Binder design against an SCP2 domain-containing protein from Betaproteobacteria

Target sequence: MKKTTTKKVAGEETGVPAQLKALFRSFSKLAEQAGEGRPLLRGLRVAHDPTADRFVVVHAGSRVEFVLTITGDSATRHAEVECRAMDTAGATEASPIASFQFDERGVITESTVSELANEKVDITSGAWSVVAAVLWKNMHAQV

Starting minibinder: QRERERRRELSKLFDKVFRFFFKNYKKGAEGIDENDSDSEEIIDLLREWLDILFEEFRELLKQ

A model of the two together, with the target as the first chain:
């Protein structure tokens, strides 16, 4: 019988914070795919910042920033995402147009858009739902 | 000012209709114990209606 000890590499992030960041990155990639095969989000683009916990959704002349914050203590750790309208110069509105929280399973547990409750950010249908709802809220903010 | 108030009222109507279809879309997508193929077609129809509502509201905002 042979037992192999797996060594951790310095700088490797593990645990719930690492999982939450991985889920957010997966969400941003799925958000970029949200426009494929669906007219609603046709032409949607996502601008990634590879070193930051944020991305920008660009659609039909609108820009919305999604920013991840990992909050809570070790017993309540979760992701919080704030969505803010931004102009072409990169300035964001002080108040978010939408926000939501998800846990280490990727499940949305709280949201300013109640219809997003229980959506999963790491699957295509969930990512589509979140992006569609946020862009809908952004359009309503213009009324 | 009368046009602005009409737009606001139409916006509220669009929001109610959108939320209705979105809620039903979400229910259909999370129906794990549902095992009929008609549910998938209904979900696709709901998504198509959401697409239409989104475009109609976008056109309203241009006025």
């Amino acid at each position: 019988m042979k037992k192999t000890t797996t060594k951790k590499v310095a700088g490797e992030e593990t645990g719930v914070p690492a999982q939450l960041k991985a889920l957010f990155r997966s969400f941003s990639k799925l958000a970029e795919q949200a426009g494929e095969g669906r007219p609603l989000l046709r032409g949607l683009r996502v601008a990634h910042d590879p070193t930051a916990d944020r991305f920008v959704v660009v659609h039909a002349g609108s820009r919305v920033e999604f920013v991840l914050t990992i909050t809570g203590d070790s017993a309540t750790r979760h992701a919080e995402v704030e969505c803010r309208a931004m102009d072409t110069a990169g300035a964001t509105e002080a108040s978010p147009i939408a926000s939501f929280q998800f846990d280490e399973r990727g499940v949305i547990t709280e949201s300013t858009v109640s219809e997003l409750a229980n959506e999963k950010v790491d699957i295509t249908s969930g990512a589509w739902s979140v992006v569609a709802a946020v862009l809908w809220k952004n359009m309503h903010a213009q009324v | 000012q009368r046009e602005r108030e009409r737009r606001r009222e139409l916006s509220k109507l669009f929001d109610k209709v959108f939320r209705f279809f979105f809620k039903n879309y979400k229910k259909g997508a999370e129906g794990i114990d549902e095992n009929d193929s008609d549910s998938e077609e209904i979900i696709d129809l709901l998504r198509e209606w959401l697409d239409i509502l989104f475009e109609e509201f976008r056109e309203l905002l241009k006025q």

Every structure and binding outcome here was computed, and none was measured.

1. The E30S/F57L mutant removed a binder carboxylate near the like-charged target E119 and shrank F57, which lay against target W136, M139, H140 and V143. The thing to know about this pair is that it weakened the predicted interaction. The mutant could not be placed reliably on the target, leaving the cause uncertain, and the starting sequence remained the working design.

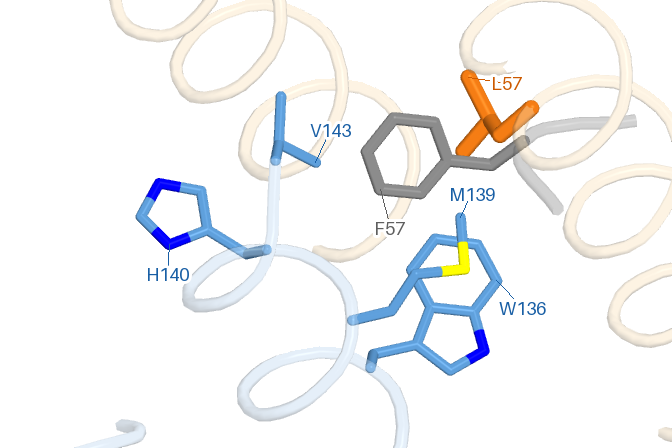
F57L is shown with target W136, M139, H140 and V143, with the old side chain gray, the new one orange and target residues blue. Each close-up shows one of several predicted models, with close polar atoms joined by dashes; a bond that most other predictions lack is treated as absent in the text.

2. K26R/R47A/F57Q changed F57 and two basic binder residues. K26 hydrogen-bonded to the target backbone at E115 and A117, while R47 lay against target W128 and the like-charged R38. Engineered into the working design, these substitutions loosened predicted binding, and no dependable pose emerged. A polar glutamine may suit the largely nonpolar surroundings of position 57 poorly, but it was not tested alone.

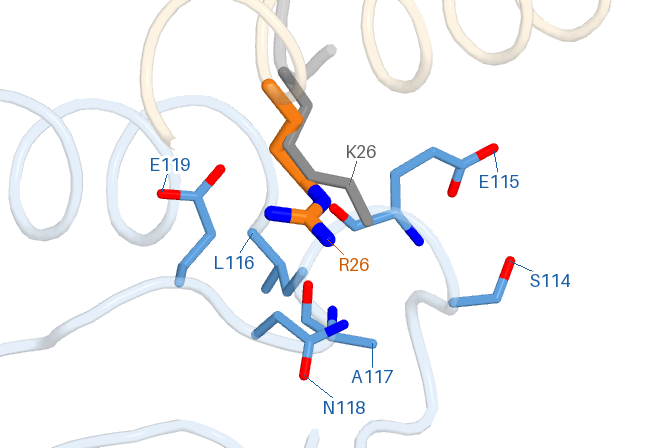
K26R is overlaid on the earlier design's pose, beside target S114 through E119.

3. Y25F/R58E removed the hydroxyl from binder Y25, which rested on target W128, and reversed the charge of R58, which lay along target M139. The verdict was reduced predicted binding. The modelled complex was too uncertain to show whether the hydroxyl or the arginine was missed.

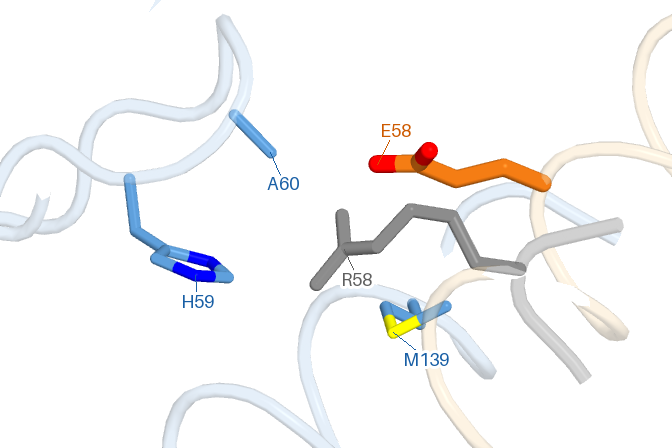
R58E is shown with target H59, A60 and M139.

4. D15N/Y25F/L61I combined the same hydroxyl removal with changes to binder D15, which hydrogen-bonded to target W136 and touched H140, and L61, which met target M139. Judged against the working design, this mutant's predicted hold was looser, with no reliable placement. A neutral amide may accept the tryptophan's hydrogen bond less well than a carboxylate, though the other substitutions could also have been responsible.

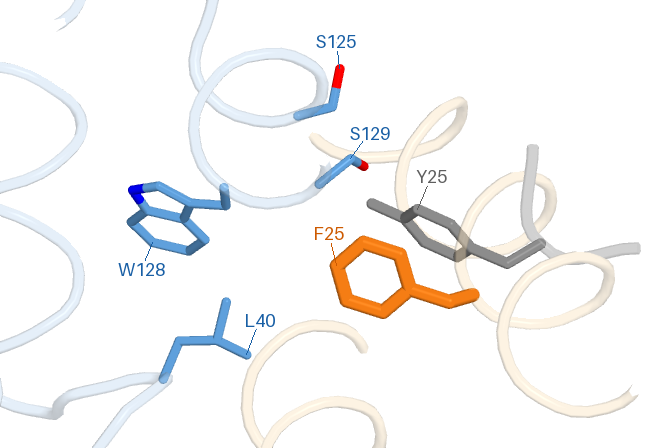
Y25F is shown with target L40, S125, W128 and S129.

5. In K12D/D51N/L61I, binder K12 had no consistent target contact, D51 sat against target L40, and L61 against M139. This combination strengthened the predicted interaction and became the working design. N51 hydrogen-bonded to the backbone of target L40 and R42, I61 reached Q142 and V143 as well as M139, and D12 grazed H140. Binder E48 also gained a salt bridge to target R42, while R47 moved off R38 and W128. Asparagine can both donate and accept hydrogen bonds, which plausibly suits a loop's exposed backbone, but the gain belongs to the three substitutions together.

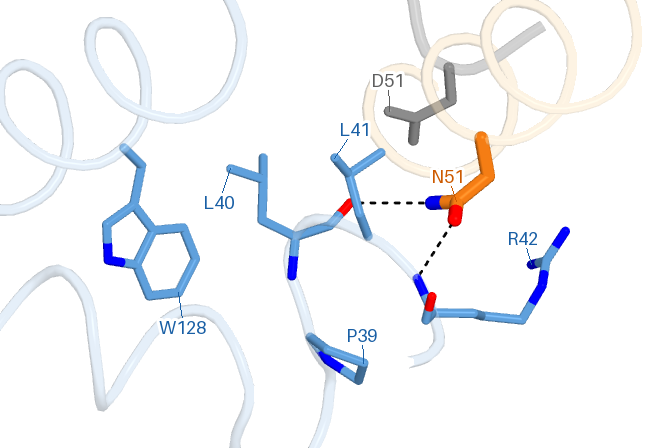
D51N is shown with target P39, L40, L41, R42 and W128.

6. I43V/F57M altered binder I43, which made no lasting target contact, and F57, still against target W136, M139, H140 and V143. Introduced into the working design, the pair greatly tightened predicted binding and was carried forward. M57 kept all those partners except V143, V43 stayed clear of the target, and binder D12 now hydrogen-bonded to target H140. Flexible methionine may fit this surface better than a rigid ring, although an indirect effect of V43 could not be excluded.

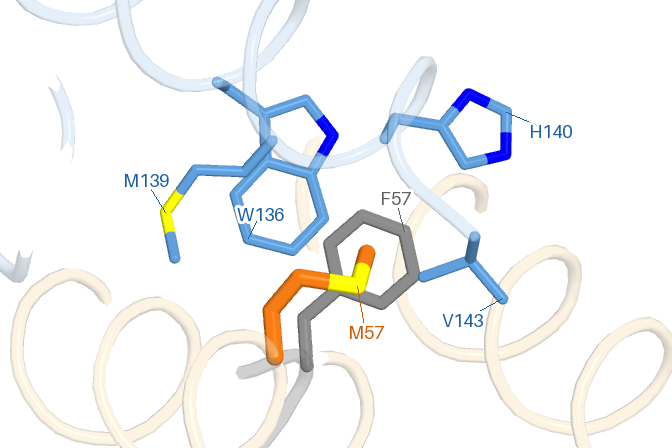
F57M is shown with target W136, M139, H140 and V143.

7. F54Y/M57L added a hydroxyl to binder F54, which nestled among target L41, H59, L135, W136 and M139, and replaced M57 beside W136, M139 and H140. The verdict was sharply reduced predicted binding, without a trustworthy pose. The mostly hydrophobic pocket may have offered a hydroxyl neither room nor a partner, or branched leucine may have fitted poorly next to it.

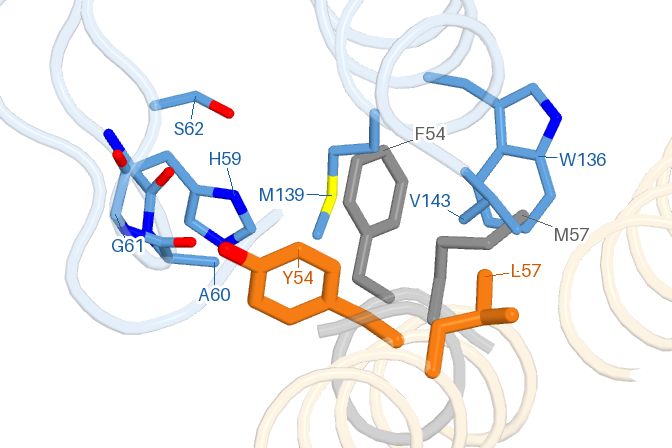
F54Y and M57L are overlaid on the earlier design's pose, with target H59, A60, G61, S62, W136, M139 and V143.

8. D12L/F22V/Y25V replaced the binder's D12, hydrogen-bonded to target H140, along with F22, against target S129 and A133, and Y25, now against target L40. Compared with the working design, the predicted hold was far looser, and the binder's position was unresolved. Valines probably could not span the gaps the rings had filled, and leucine could not supply the hydrogen bond, but these effects were not separated.

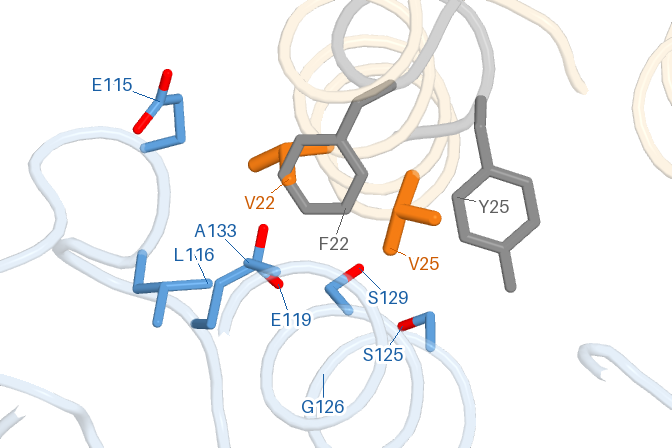
Y25V and F22V are overlaid on the earlier design's pose, with target residues including E115, S125, S129 and A133.

9. K26D reversed the charge of a binder lysine that formed a salt bridge with target E119, hydrogen-bonded to the E115 backbone and touched S129. The thing to know about K26D is that on its own it severely weakened the predicted interaction. No credible complex was obtained, but the chemistry suggests a reason: aspartate is short, cannot donate that hydrogen bond, and would bring negative charge toward the target's glutamates.

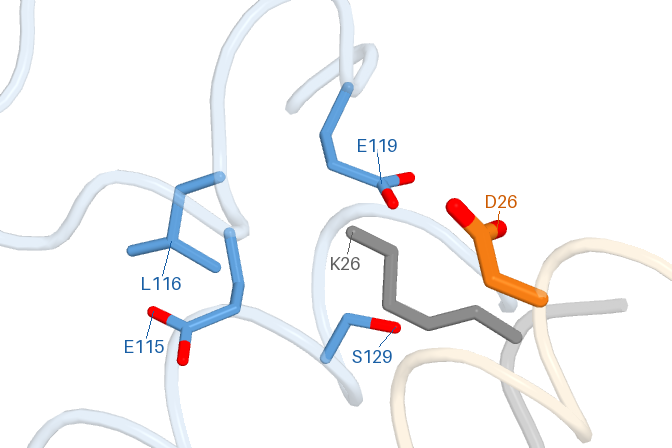
K26D is overlaid on the earlier design's pose, with target E115, L116, E119 and S129.

10. R7P/K26R/R58S changed the same lysine, along with binder R7, which brushed target V143, and R58, which hydrogen-bonded to the target's A60 backbone and lay against A60 and M139. Built into the working design, these substitutions loosened predicted binding. R26 retained the E115 hydrogen bond and E119 salt bridge, and P7 still brushed V143, but S58 lost its hydrogen bond and only skimmed its neighbours. The shorter reach at 58 may have been the cost, or proline may have disturbed the first helix. New polar contacts elsewhere, including binder S11 to target H140, evidently did not compensate.

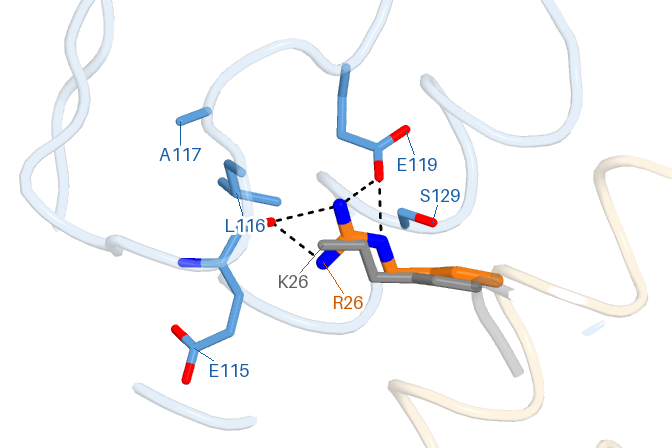
K26R is shown with target E115, L116, A117, E119 and S129.

11. R7E/D44E/R47K reversed the binder's charge near target V143, lengthened D44, which formed a salt bridge with target R38, and replaced R47, which lay on target P39 and L40 close to R38. The verdict was much reduced predicted binding, with no convincing pose. The substitutions at 44 and 47 conserved charge, so side-chain shape may matter along this loop, but the earlier contacts did not explain so large a loss.

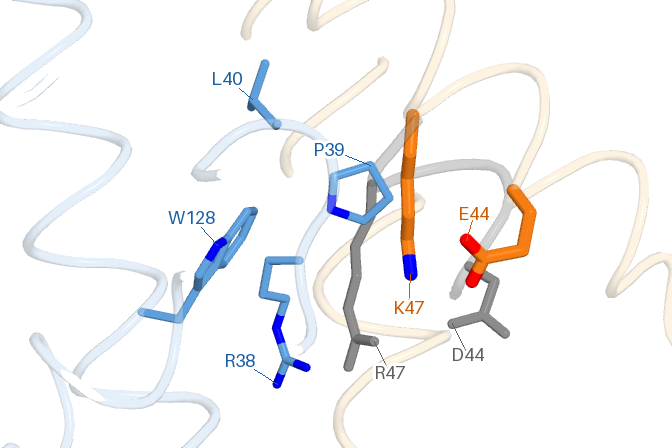
R47K and D44E are shown with target R38, P39, L40 and W128.

12. N51R/L53F enlarged binder N51, hydrogen-bonded to the target backbone at L40 and R42, and L53, which touched target W136. Judged against the working design, the mutant's predicted hold was much looser, and its placement was unreliable. Arginine would probably disrupt the amide's close backbone pairing and put positive charge beside target R42, while phenylalanine might crowd W136.

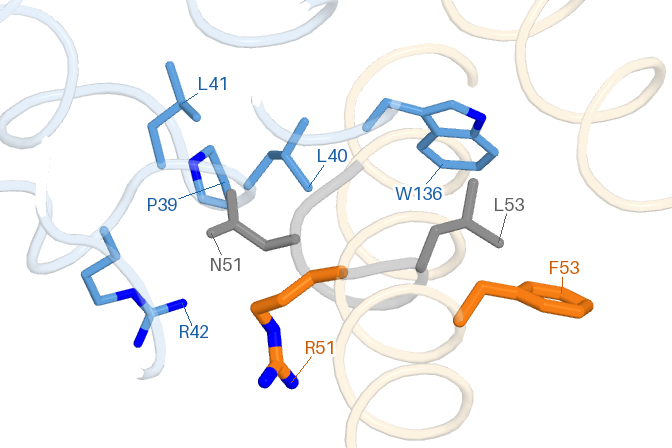
N51R and L53F are shown with target P39, L40, L41, R42 and W136.

13. L50R/M57L put a charge at binder L50, only lightly in contact with target L40, and again exchanged the methionine beside target W136, M139 and H140. This pair greatly weakened the predicted interaction and gave no dependable structure. Arginine may be unwelcome near a target loop carrying R38 and R42. Leucine at 57 had also appeared in mutants 1 and 7, always with another substitution, so it was suspect but not proven harmful.

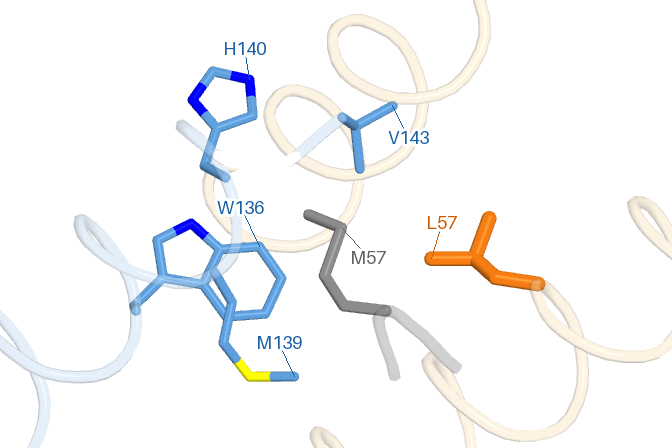
M57L is overlaid on the earlier design's pose, with target W136, M139, H140 and V143.

14. D15N/L50V neutralized the binder aspartate that met target W136 and H140, and shortened the leucine at the edge of target L40. Engineered into the working design, the pair loosened predicted binding substantially, leaving the pose in doubt. Together with mutant 4, this suggested a preference for a carboxylate at 15, although valine's low helix propensity could also have contributed.

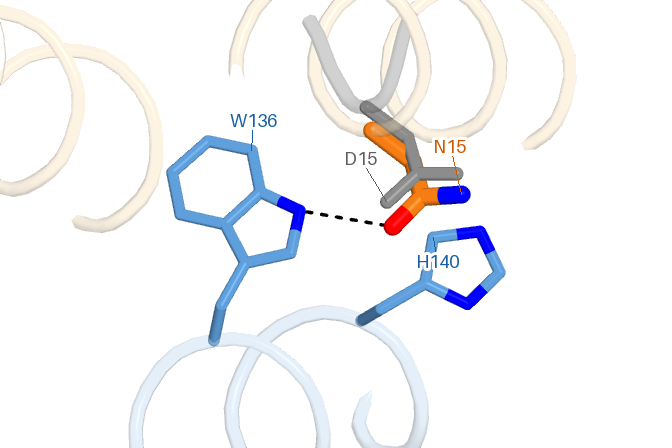
D15N is shown with target W136 and H140.

15. F14L replaced a binder ring lying against target W136 with a smaller aliphatic side chain. The verdict was improved predicted binding, and this mutant became the working design. L14 still touched W136, and the gains appeared elsewhere: binder S11 hydrogen-bonded to target H140, N51 added a hydrogen bond to the P39 backbone, and F54 reached A132. Binder R47 also moved away from target R38. Less bulk at 14 may have let both helices settle more closely around the tryptophan.

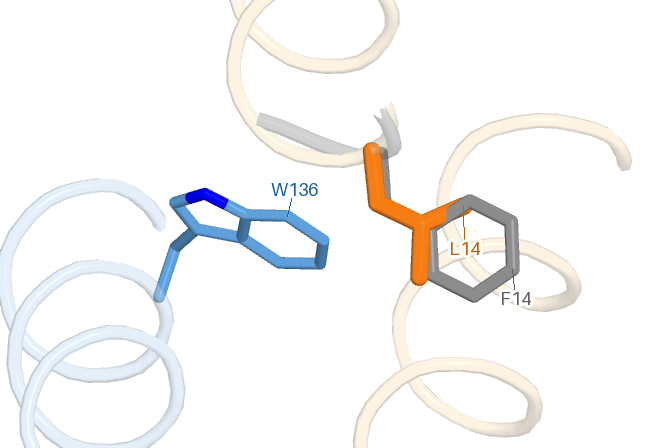
F14L is shown with target W136.

16. A29N/L60V enlarged binder A29, which just reached target S125, and shortened L60, which rested on target V143. Relative to the working design, the predicted hold was far looser. N29 made fuller contact with S125, but V60 nearly lost V143, and the contacts that binder N51 and F54 had gained with target P39 and A132 disappeared. The binder may have shifted slightly, though these modest changes did not fully account for the drop.

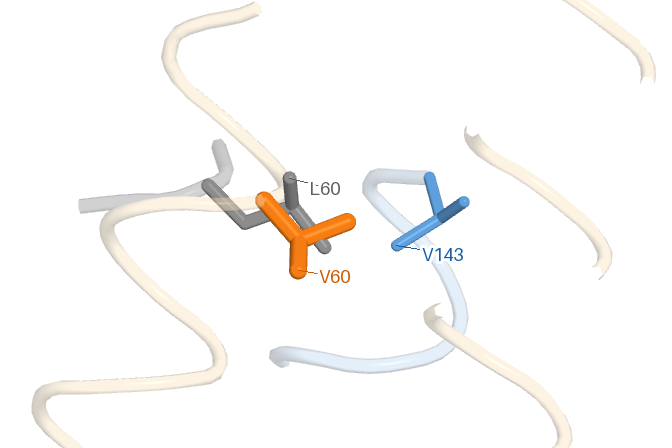
L60V is shown with target V143.

17. R19K/Y25F/K26R made conservative changes to binder R19, in a salt bridge with target E115, Y25, against target L40, and K26, which engaged target E115, E119 and S129. The thing to know about this set is that it greatly weakened the predicted interaction. With no reliable pose, the cause remained open. Y25F and K26R had each appeared only in losing mutants, but never alone, and keeping the same charges and an aromatic ring was evidently not enough.

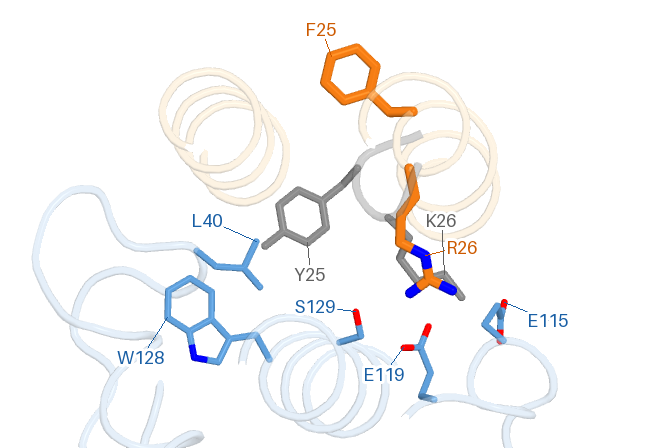
Y25F and K26R are overlaid on the earlier design's pose, with target L40, E115, E119, W128 and S129.

The best design was mutant 15, carrying K12D/F14L/I43V/D51N/F57M/L61I. Its interface was modelled with confidence, and its predicted binding was far better than that of the starting sequence.

Final minibinder: QRERERRRELSDLLDKVFRFFFKNYKKGAEGIDENDSDSEEIVDLLREWLNILFEEMRELIKQ

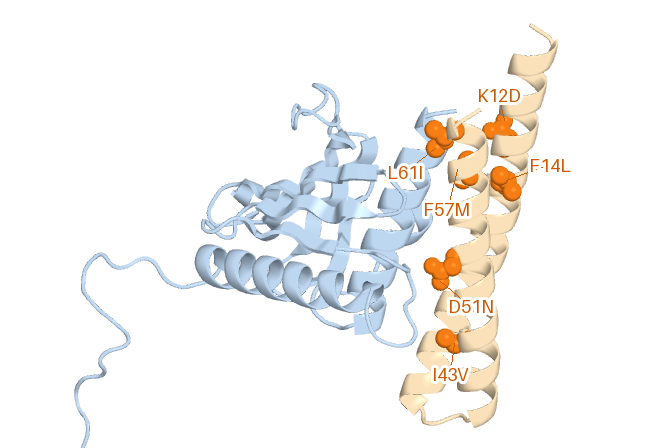
The whole final complex is shown with the target pale blue, the binder pale orange and the side chains that differ from the start as orange spheres.

The predictions favored a closely fitted hydrophobic centre around target W136 and M139. Binder L14, F18, L53, F54 and M57 surrounded the tryptophan, with L60 and I61 covering the target's C-terminal end and the rings of F22 and Y25 extending the interface. Leucine outperformed phenylalanine at 14, and methionine at 57 was part of a large gain.

Around that centre, the favored binder had S11, D12 and D15 as polar partners for target H140 and W136, and basic R19 and K26 facing target E115 and E119. Acidic D44 and E48 met target R38 and R42, while an amide at 51 and a long hydrogen-bond donor at 58 engaged the target's loop backbones.

The clearest thing to avoid was negative charge at binder position 26. On weaker evidence from combined substitutions, the predictions also disfavored neutralizing D15, arginine at 50 or 51, tyrosine at 54, leucine or glutamine at 57, replacing Y25, and shortening F22, R58 or L60.